# Designing a minibinder for a HicA family toxin

The target is an addiction module toxin of the HicA family, from unclassified Theionarchaea.

Target sequence (possibly one domain of the protein): MGAVKSVSGNDIIKKLTKIGFRFVKQRGCHVKLKRTTSEGTIIVIVPLHKDLPDGTLHSISRQAGLPFKEFEKLFNKN

Starting binder sequence: QSYLEQALRLRRIARRNGDHYAAQDGFVNILKYLDDAEDFEAAKRISLRLLRDLIRDNPDNLDLVAMIRRSIAEIEGQ

The two are predicted to dock like this:
């Protein structure tokens, strides 16, 4: 039985902000983030939940344009 | 190309392949569609229908269903 790491929406928002995403707005339980690049705007919707399911984490990674391995590095210690 | 078109495509992929990640991405695209819409009341009606369709299509994805239900409640209450 392995340890399950808990990742919250707030953790994700903090990490995405460090790589250039900016807060746009909050609608209920979801936060919209935006990162502007030379090729366009990247929009990410992050649910404000304390324990995000694995499918949600993968979805956020795809929205952000990051391979999941790189996305995981954002919230892993080391 | 539009968020709505992507949501419909992802719903079809999720149904055809049993792909829970596609279902999650479909959910996110519905939220983006609603957030980007010029006619909020029309988009609200369409979004709520699509969200309920996703629940019906994916009854065993308990985490996704729970998140969708929260979104429906928020959307209905503004």
């Amino acid at each position: 039985m392995g340890a399950v790491k808990s990742v919250s929406g707030n953790d994700i928002i903090k990490k995405l902000t460090k790589i250039g995403f900016r807060f746009v707005k909050q609608r209920g339980c979801h936060v919209k983030l935006k990162r502007t690049t030379s090729e366009g705007t990247i929009i990410v919707i992050v649910p404000l939940h304390k324990d995000l399911p694995d499918g949600t984490l993968h979805s956020i990674s795809r929205q952000a344009g990051l391979p999941f391995k790189e996305f995981e590095k954002l919230f892993n210690k080391n | 190309q539009s968020y709505l078109e992507q949501a419909l495509r992802l719903r079809r992929i999720a149904r055809r392949n049993g792909d829970h990640y596609a279902a999650q991405d479909g959910f996110v695209n519905i939220l983006k569609y609603l957030d980007d819409a010029e006619d909020f009341e029309a988009a609200k009606r369409i979004s709520l229908r699509l969200l309920r369709d996703l629940i019906r299509d994916n009854p065993d994805n308990l985490d996704l269903v729970a998140m969708i239900r929260r979104s429906i409640a928020e959307i209905e209450g503004q």

Every structure and binding outcome described here is a computational prediction, and none has been measured.

## The helix 2 face and its surroundings

What happens when the binder's K32, on helix 2, is edited to arginine (K32->R)? The edit is predicted to be neutral, so the starting design remains the current lead. Both side chains hydrogen-bond to the backbone of target I43 and lie against I45. Arginine gives up packing on I43 but reaches target Q63, while contacts shift around binder Y21, Q24 and V28. Either long, positive side chain seems to suit this site.

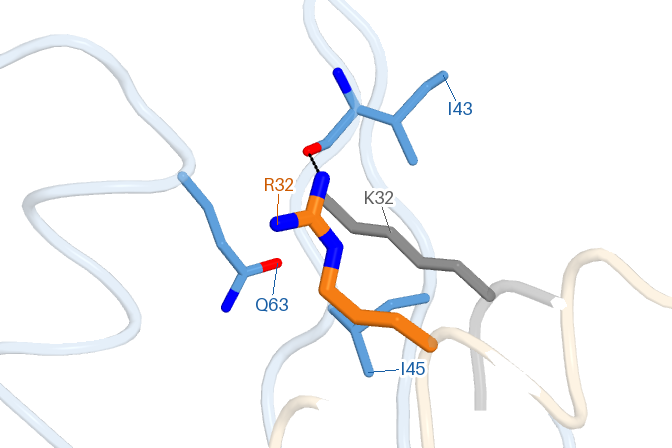
Close-up of K32->R near target I43, I45 and Q63, with the old side chain in gray, the new one in orange and target residues in blue. In every panel, a dashed line is a polar contact in that particular model; the discussion ignores those that don't recur across predictions.

How does helix 2 respond to L31->Q together with D35->Q? This mutant is predicted to be strongly deleterious and is dropped. In the current lead, L31 rests against target H30, and D35 forms salt bridges with target K25, R27 and K32. The mutant has no reliable pose. Making a nonpolar contact polar and removing a complementary charge could each hurt, but their effects cannot be separated.

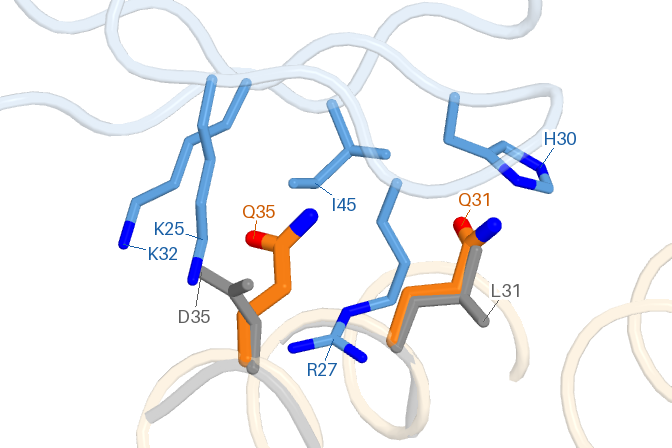
L31->Q and D35->Q, overlaid on the current lead's pose, with target K25, R27, H30, K32 and I45.

What does Q24->H do on the same helix? It is expected to reduce affinity sharply, and Q24 stays. The glutamine fits against G55, T56 and S59 on the target's helix, whereas the mutant cannot be placed with confidence. A stiff ring may fit this close approach less well than a flexible amide.

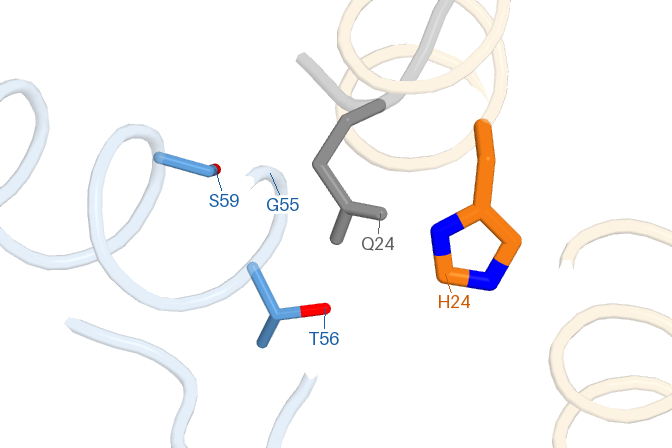
Q24->H, overlaid on the current lead's pose, beside target G55, T56 and S59.

What is the effect of F40->E, on binder helix 3? It is predicted to be tolerated without benefit and is not carried forward. F40 only grazes target R27, and glutamate turns that into a salt bridge. An exposed ion pair may gain little over contact with water, especially as binder D35 already pairs with this arginine.

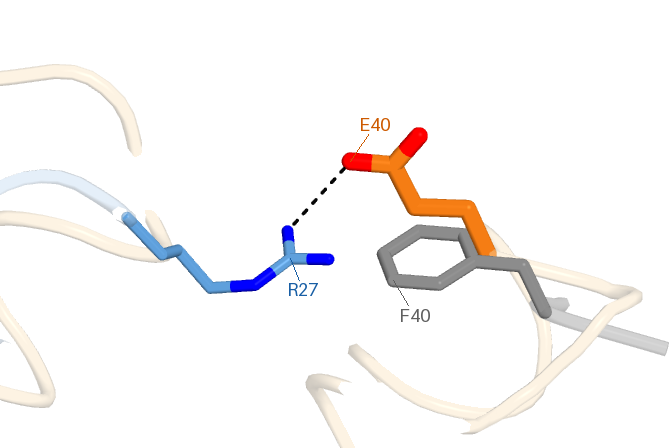
Close-up of F40->E with target R27.

How does the binder fare with D25->L on helix 2 and S71->I on helix 4? The pair is predicted to destabilize the complex severely, so neither is kept. D25 hydrogen-bonds to target S59 and pairs with R62, while S71 lies just within reach of target H30. No dependable pose emerges for the mutant. Leucine cannot make the polar contacts of D25, and isoleucine might crowd H30, but either could be responsible.

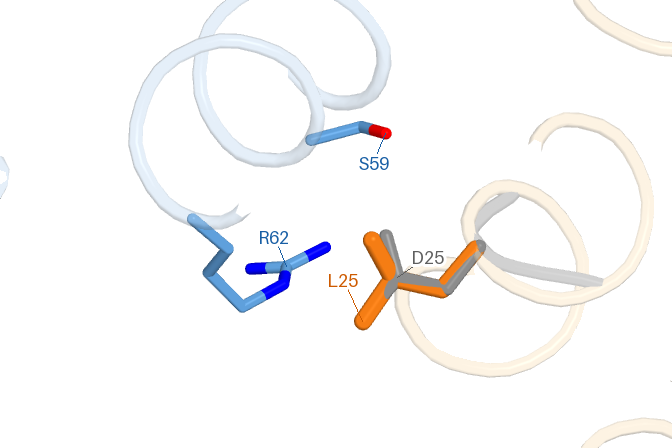
The D25->L edit, overlaid on the current lead's pose, with target S59 and R62.

What follows from L31->F on helix 2? The edit is predicted to be damaging, and leucine stays. The packing of L31 against target H30 gives way to an uncertain binding pose. Phenylalanine is also hydrophobic, which suggests that size and shape matter here as well.

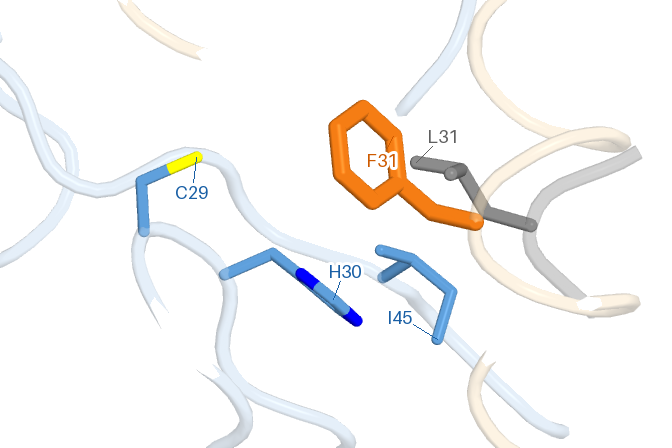
Close-up of L31->F with target C29, H30 and I45.

## Helix 4 and the target's strands and loops

What happens when R70->E reverses a charge on helix 4? This edit is expected to enhance affinity, and the mutant becomes the current lead. Arginine packs against target H49 and hydrogen-bonds to it, while glutamate keeps only the hydrogen bond. Since no contact is added, a plausible explanation is electrostatic: an acid should suit a target face rich in lysine and arginine.

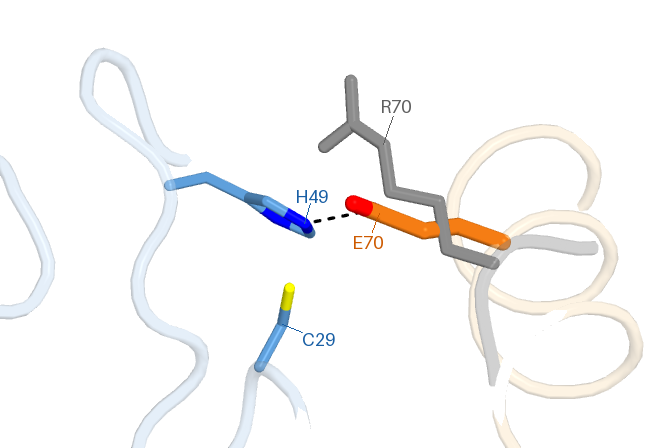
Close-up of R70->E with target C29 and H49.

How do F40->M on helix 3 and D63->T on helix 4 compare with the current lead? Together they are predicted to be deleterious and are discarded. M40 skims target R27 as phenylalanine did, and T63 still rests on target P53. Elsewhere, binder E74 gains a hydrogen bond to the backbone of target G28, and binder Q78 loses one to R27. These changes do not clearly explain the result, though the loss of a negative charge may contribute.

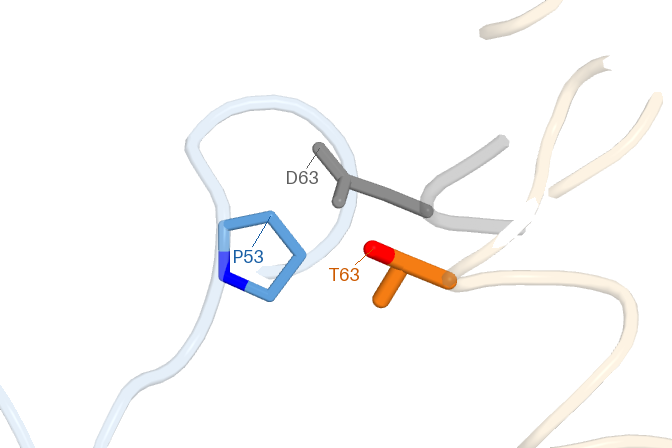
Close-up of D63->T with target P53.

What comes of combining D35->H on helix 2 with F40->Y on helix 3? A large drop in affinity is expected, and the current lead stands. D35 pairs with target K25, R27 and K32, whereas F40 hardly reaches R27. The mutant finds no convincing pose. Both mutants that remove the charge of D35 fare very poorly, which points to that charge, although each carries a second edit.

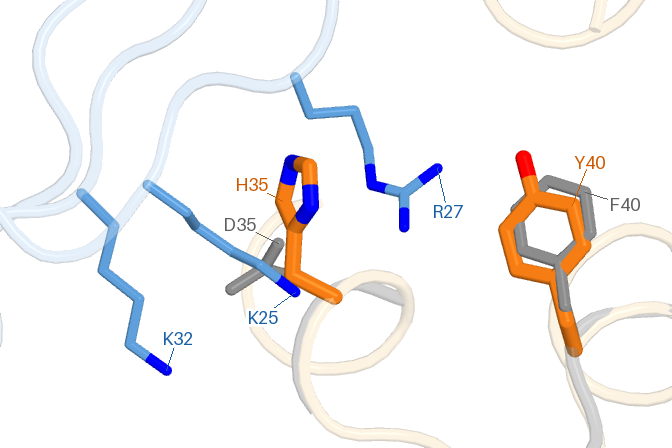
D35->H and F40->Y, overlaid on the current lead's pose, with target K25, R27 and K32.

What is the result of M67->E on helix 4? It is predicted to stabilize the complex, so it joins E70 in the current lead. Methionine lies against target P47 and H49. Glutamate keeps the P47 contact, leaves H49 and hydrogen-bonds to target H30, while binder L31 gains contact with target I45. The site appears to favor a side chain with both a carbon stem for packing and a polar tip for the histidine.

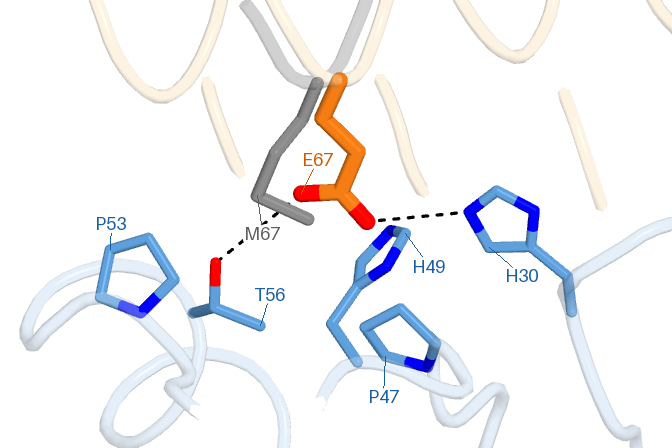
Close-up of M67->E with target H30, P47, H49, P53 and T56.

How does E70->N affect the same helix? The edit is predicted to be deleterious, and E70 is retained. In the current lead, glutamate touches target C29 and hydrogen-bonds to H49. Asparagine makes no lasting contact, and binder L31 loses its packing on target I45. Arginine and glutamate both reach H49, so asparagine is probably too short, besides lacking the negative charge.

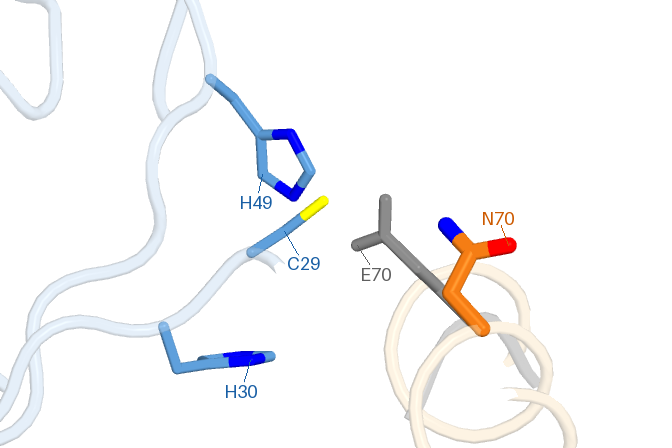
Close-up of E70->N with target C29, H30 and H49.

What do Y3->I on helix 1 and L34->M on helix 2 do together? They are predicted to be highly damaging and are left behind. The marginal contact of Y3 with target I43 disappears, M34 packs on target R27 as leucine did, and binder D36 gains a salt bridge with target K32. The contacts do not account for so large a loss, and neither edit can be singled out.

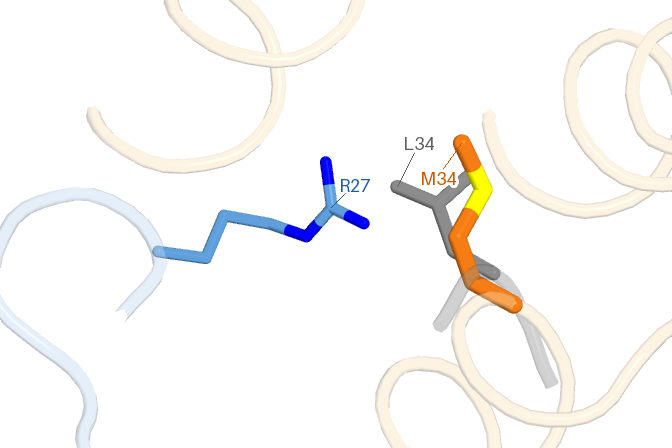
Close-up of L34->M with target R27.

## The binder's C-terminal region and helix 2

What happens with E74->D on helix 4 and Q78->E in the terminal loop? The combination is predicted to be advantageous, and both edits enter the current lead. D74 still touches target G28 but lacks the hydrogen bond that E74 makes to the backbone of target C29. At position 78, a hydrogen bond to target R27 becomes a salt bridge with added packing, and binder E67 now also lies against target H30. The new ion pair is an attractive explanation, though neither edit is tested alone.

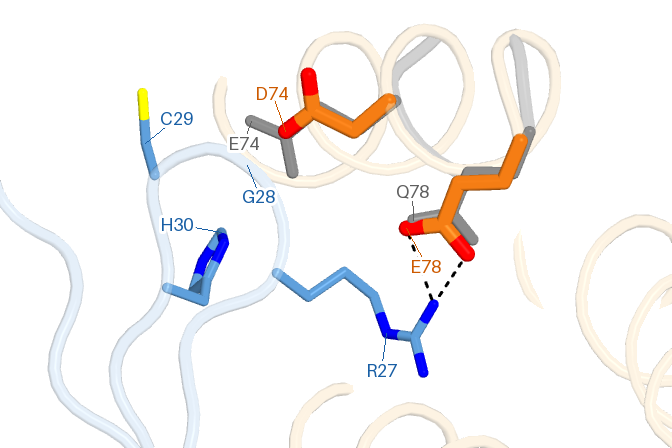
Close-up of E74->D and Q78->E with target R27, G28, C29 and H30.

How does D25->L fare by itself on helix 2? It is expected to reduce affinity, so D25 stays. Leucine lies against target S59 and R62 but cannot reproduce the hydrogen bond and salt bridge. Packing seems a poor substitute for those polar contacts. The earlier pairing with S71->I is predicted to do more harm, but it is made on a different lead, so the difference cannot safely be assigned to isoleucine.

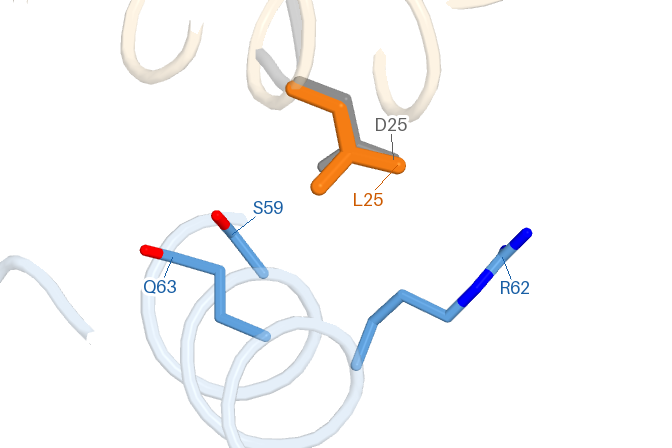
Close-up of D25->L with target S59, R62 and Q63.

What does E78->H do at the binder's tip? It is predicted to destabilize the complex greatly and is not adopted. E78 both packs on target R27 and pairs with its charge, whereas histidine holds no persistent contact. Binder E67 also loses its packing on target H30, and a new hydrogen bond from binder D74 to the backbone of target C29 does not appear to compensate. A mostly uncharged ring is probably a poor partner for R27.

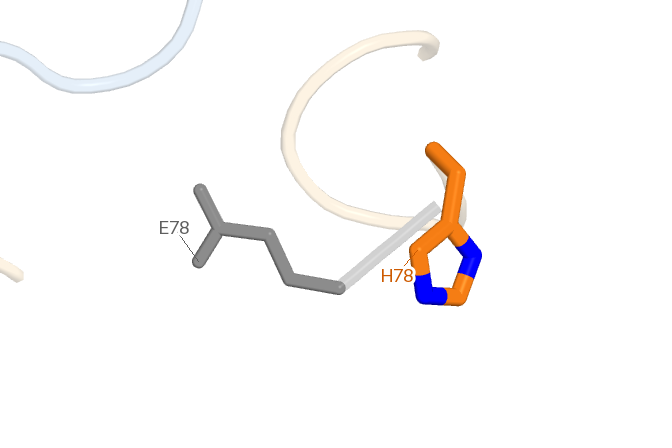
Close-up of E78->H, with the current lead overlaid on the mutant's pose.

And what of E78->D at the same position? This edit is predicted to be strongly deleterious, leaving E78 in place. Aspartate keeps the salt bridge with target R27 but not the packing. Farther away, binder K32 loses its hydrogen bond to target Q63, and binder D35 no longer packs on target K25. Charge alone seems insufficient: the extra methylene of glutamate may let it reach R27 without disturbing the rest of the interface.

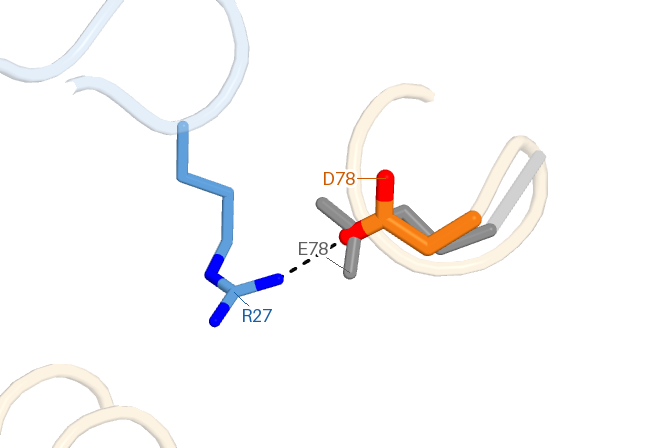
Close-up of E78->D with target R27.

How does the binder's helix 2 respond to Y21->R with K32->E? Affinity is expected to fall steeply, and both edits are dropped. In the current lead, Y21 hydrogen-bonds to target H58 and lies against H58 and R62. Binder K32 packs on target I43 and I45 and hydrogen-bonds to Q63 and the I43 backbone. The mutant's placement is uncertain. Arginine could repel R62, and glutamate cannot donate the hydrogen bonds of lysine, so either edit might contribute.

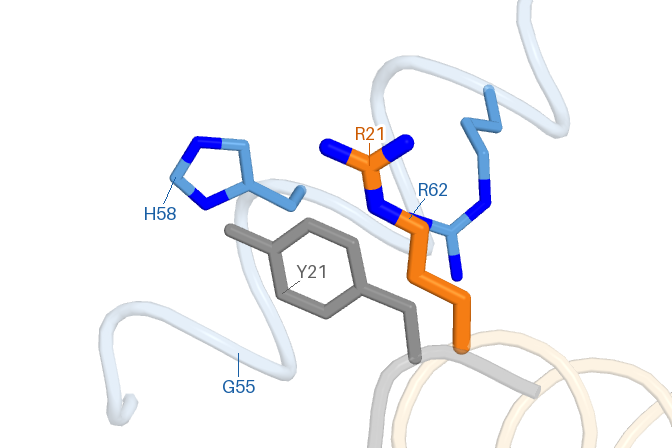
Close-up of Y21->R with target G55, H58 and R62.

What does the binder's K32->E do alone? It is predicted to be severely damaging, and the current lead is unchanged. E32 still touches target I45 and forms a salt bridge with the target's own K32, but it loses the I43 packing and the hydrogen bonds to I43 and Q63. As arginine is tolerated here, the site probably needs a long hydrogen-bond donor. This edit suffices for a large predicted loss, so the effect of Y21->R remains unresolved.

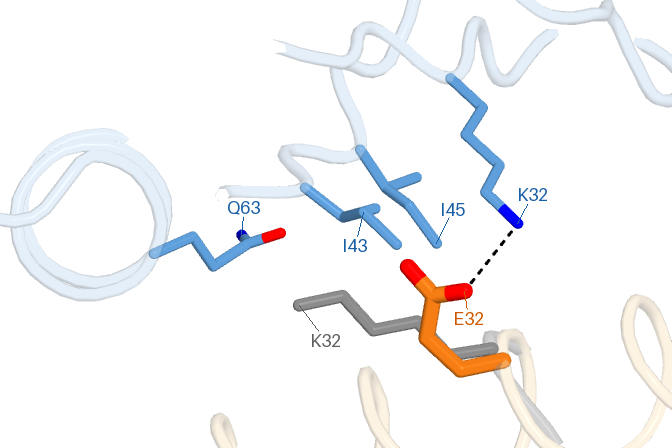
Close-up of binder K32->E with target K32, I43, I45 and Q63.

## The interface as a whole

The best design carries M67->E, R70->E, E74->D and Q78->E. It has a confidently modelled interface and is predicted to bind far better than the starting design.

Final binder sequence: QSYLEQALRLRRIARRNGDHYAAQDGFVNILKYLDDAEDFEAAKRISLRLLRDLIRDNPDNLDLVAEIRESIADIEGE

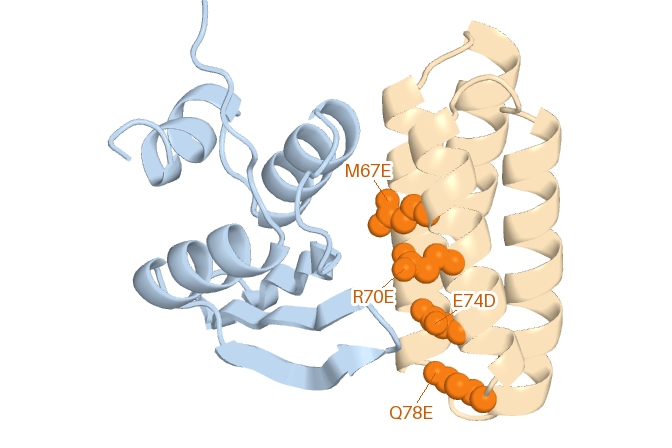
The whole final complex, with the target in pale blue, the binder in pale orange and the side chains that differ from the start as orange spheres.

On binder helix 2, the predictions favor keeping Q24 against the target's helix, an acid at 25 for target S59 and R62, and leucine at 31 against target H30 and I45. Position 32 suits lysine or arginine, which can donate a hydrogen bond to the target's I43 backbone. D35, facing target K25, R27 and K32, and Y21, against target H58 and R62, also look worth keeping, although neither is edited in isolation.

On helix 4 and the tail, the predictions favor acids with enough reach: glutamate at 67 for target H30 and P47, at 70 for H49 and C29, and at 78 for R27. Aspartate is accommodated at 74 alongside E78.

They disfavor rings at 24, 31 and 78, leucine at 25, asparagine at 70, aspartate at 78 and glutamate at 32. A new salt bridge is not enough by itself, as binder positions 40 and 32 show. Negative charge is predicted to help on this basic target where the side chain reaches a suitable partner and leaves the hydrogen bonds and packing of helix 2 largely intact.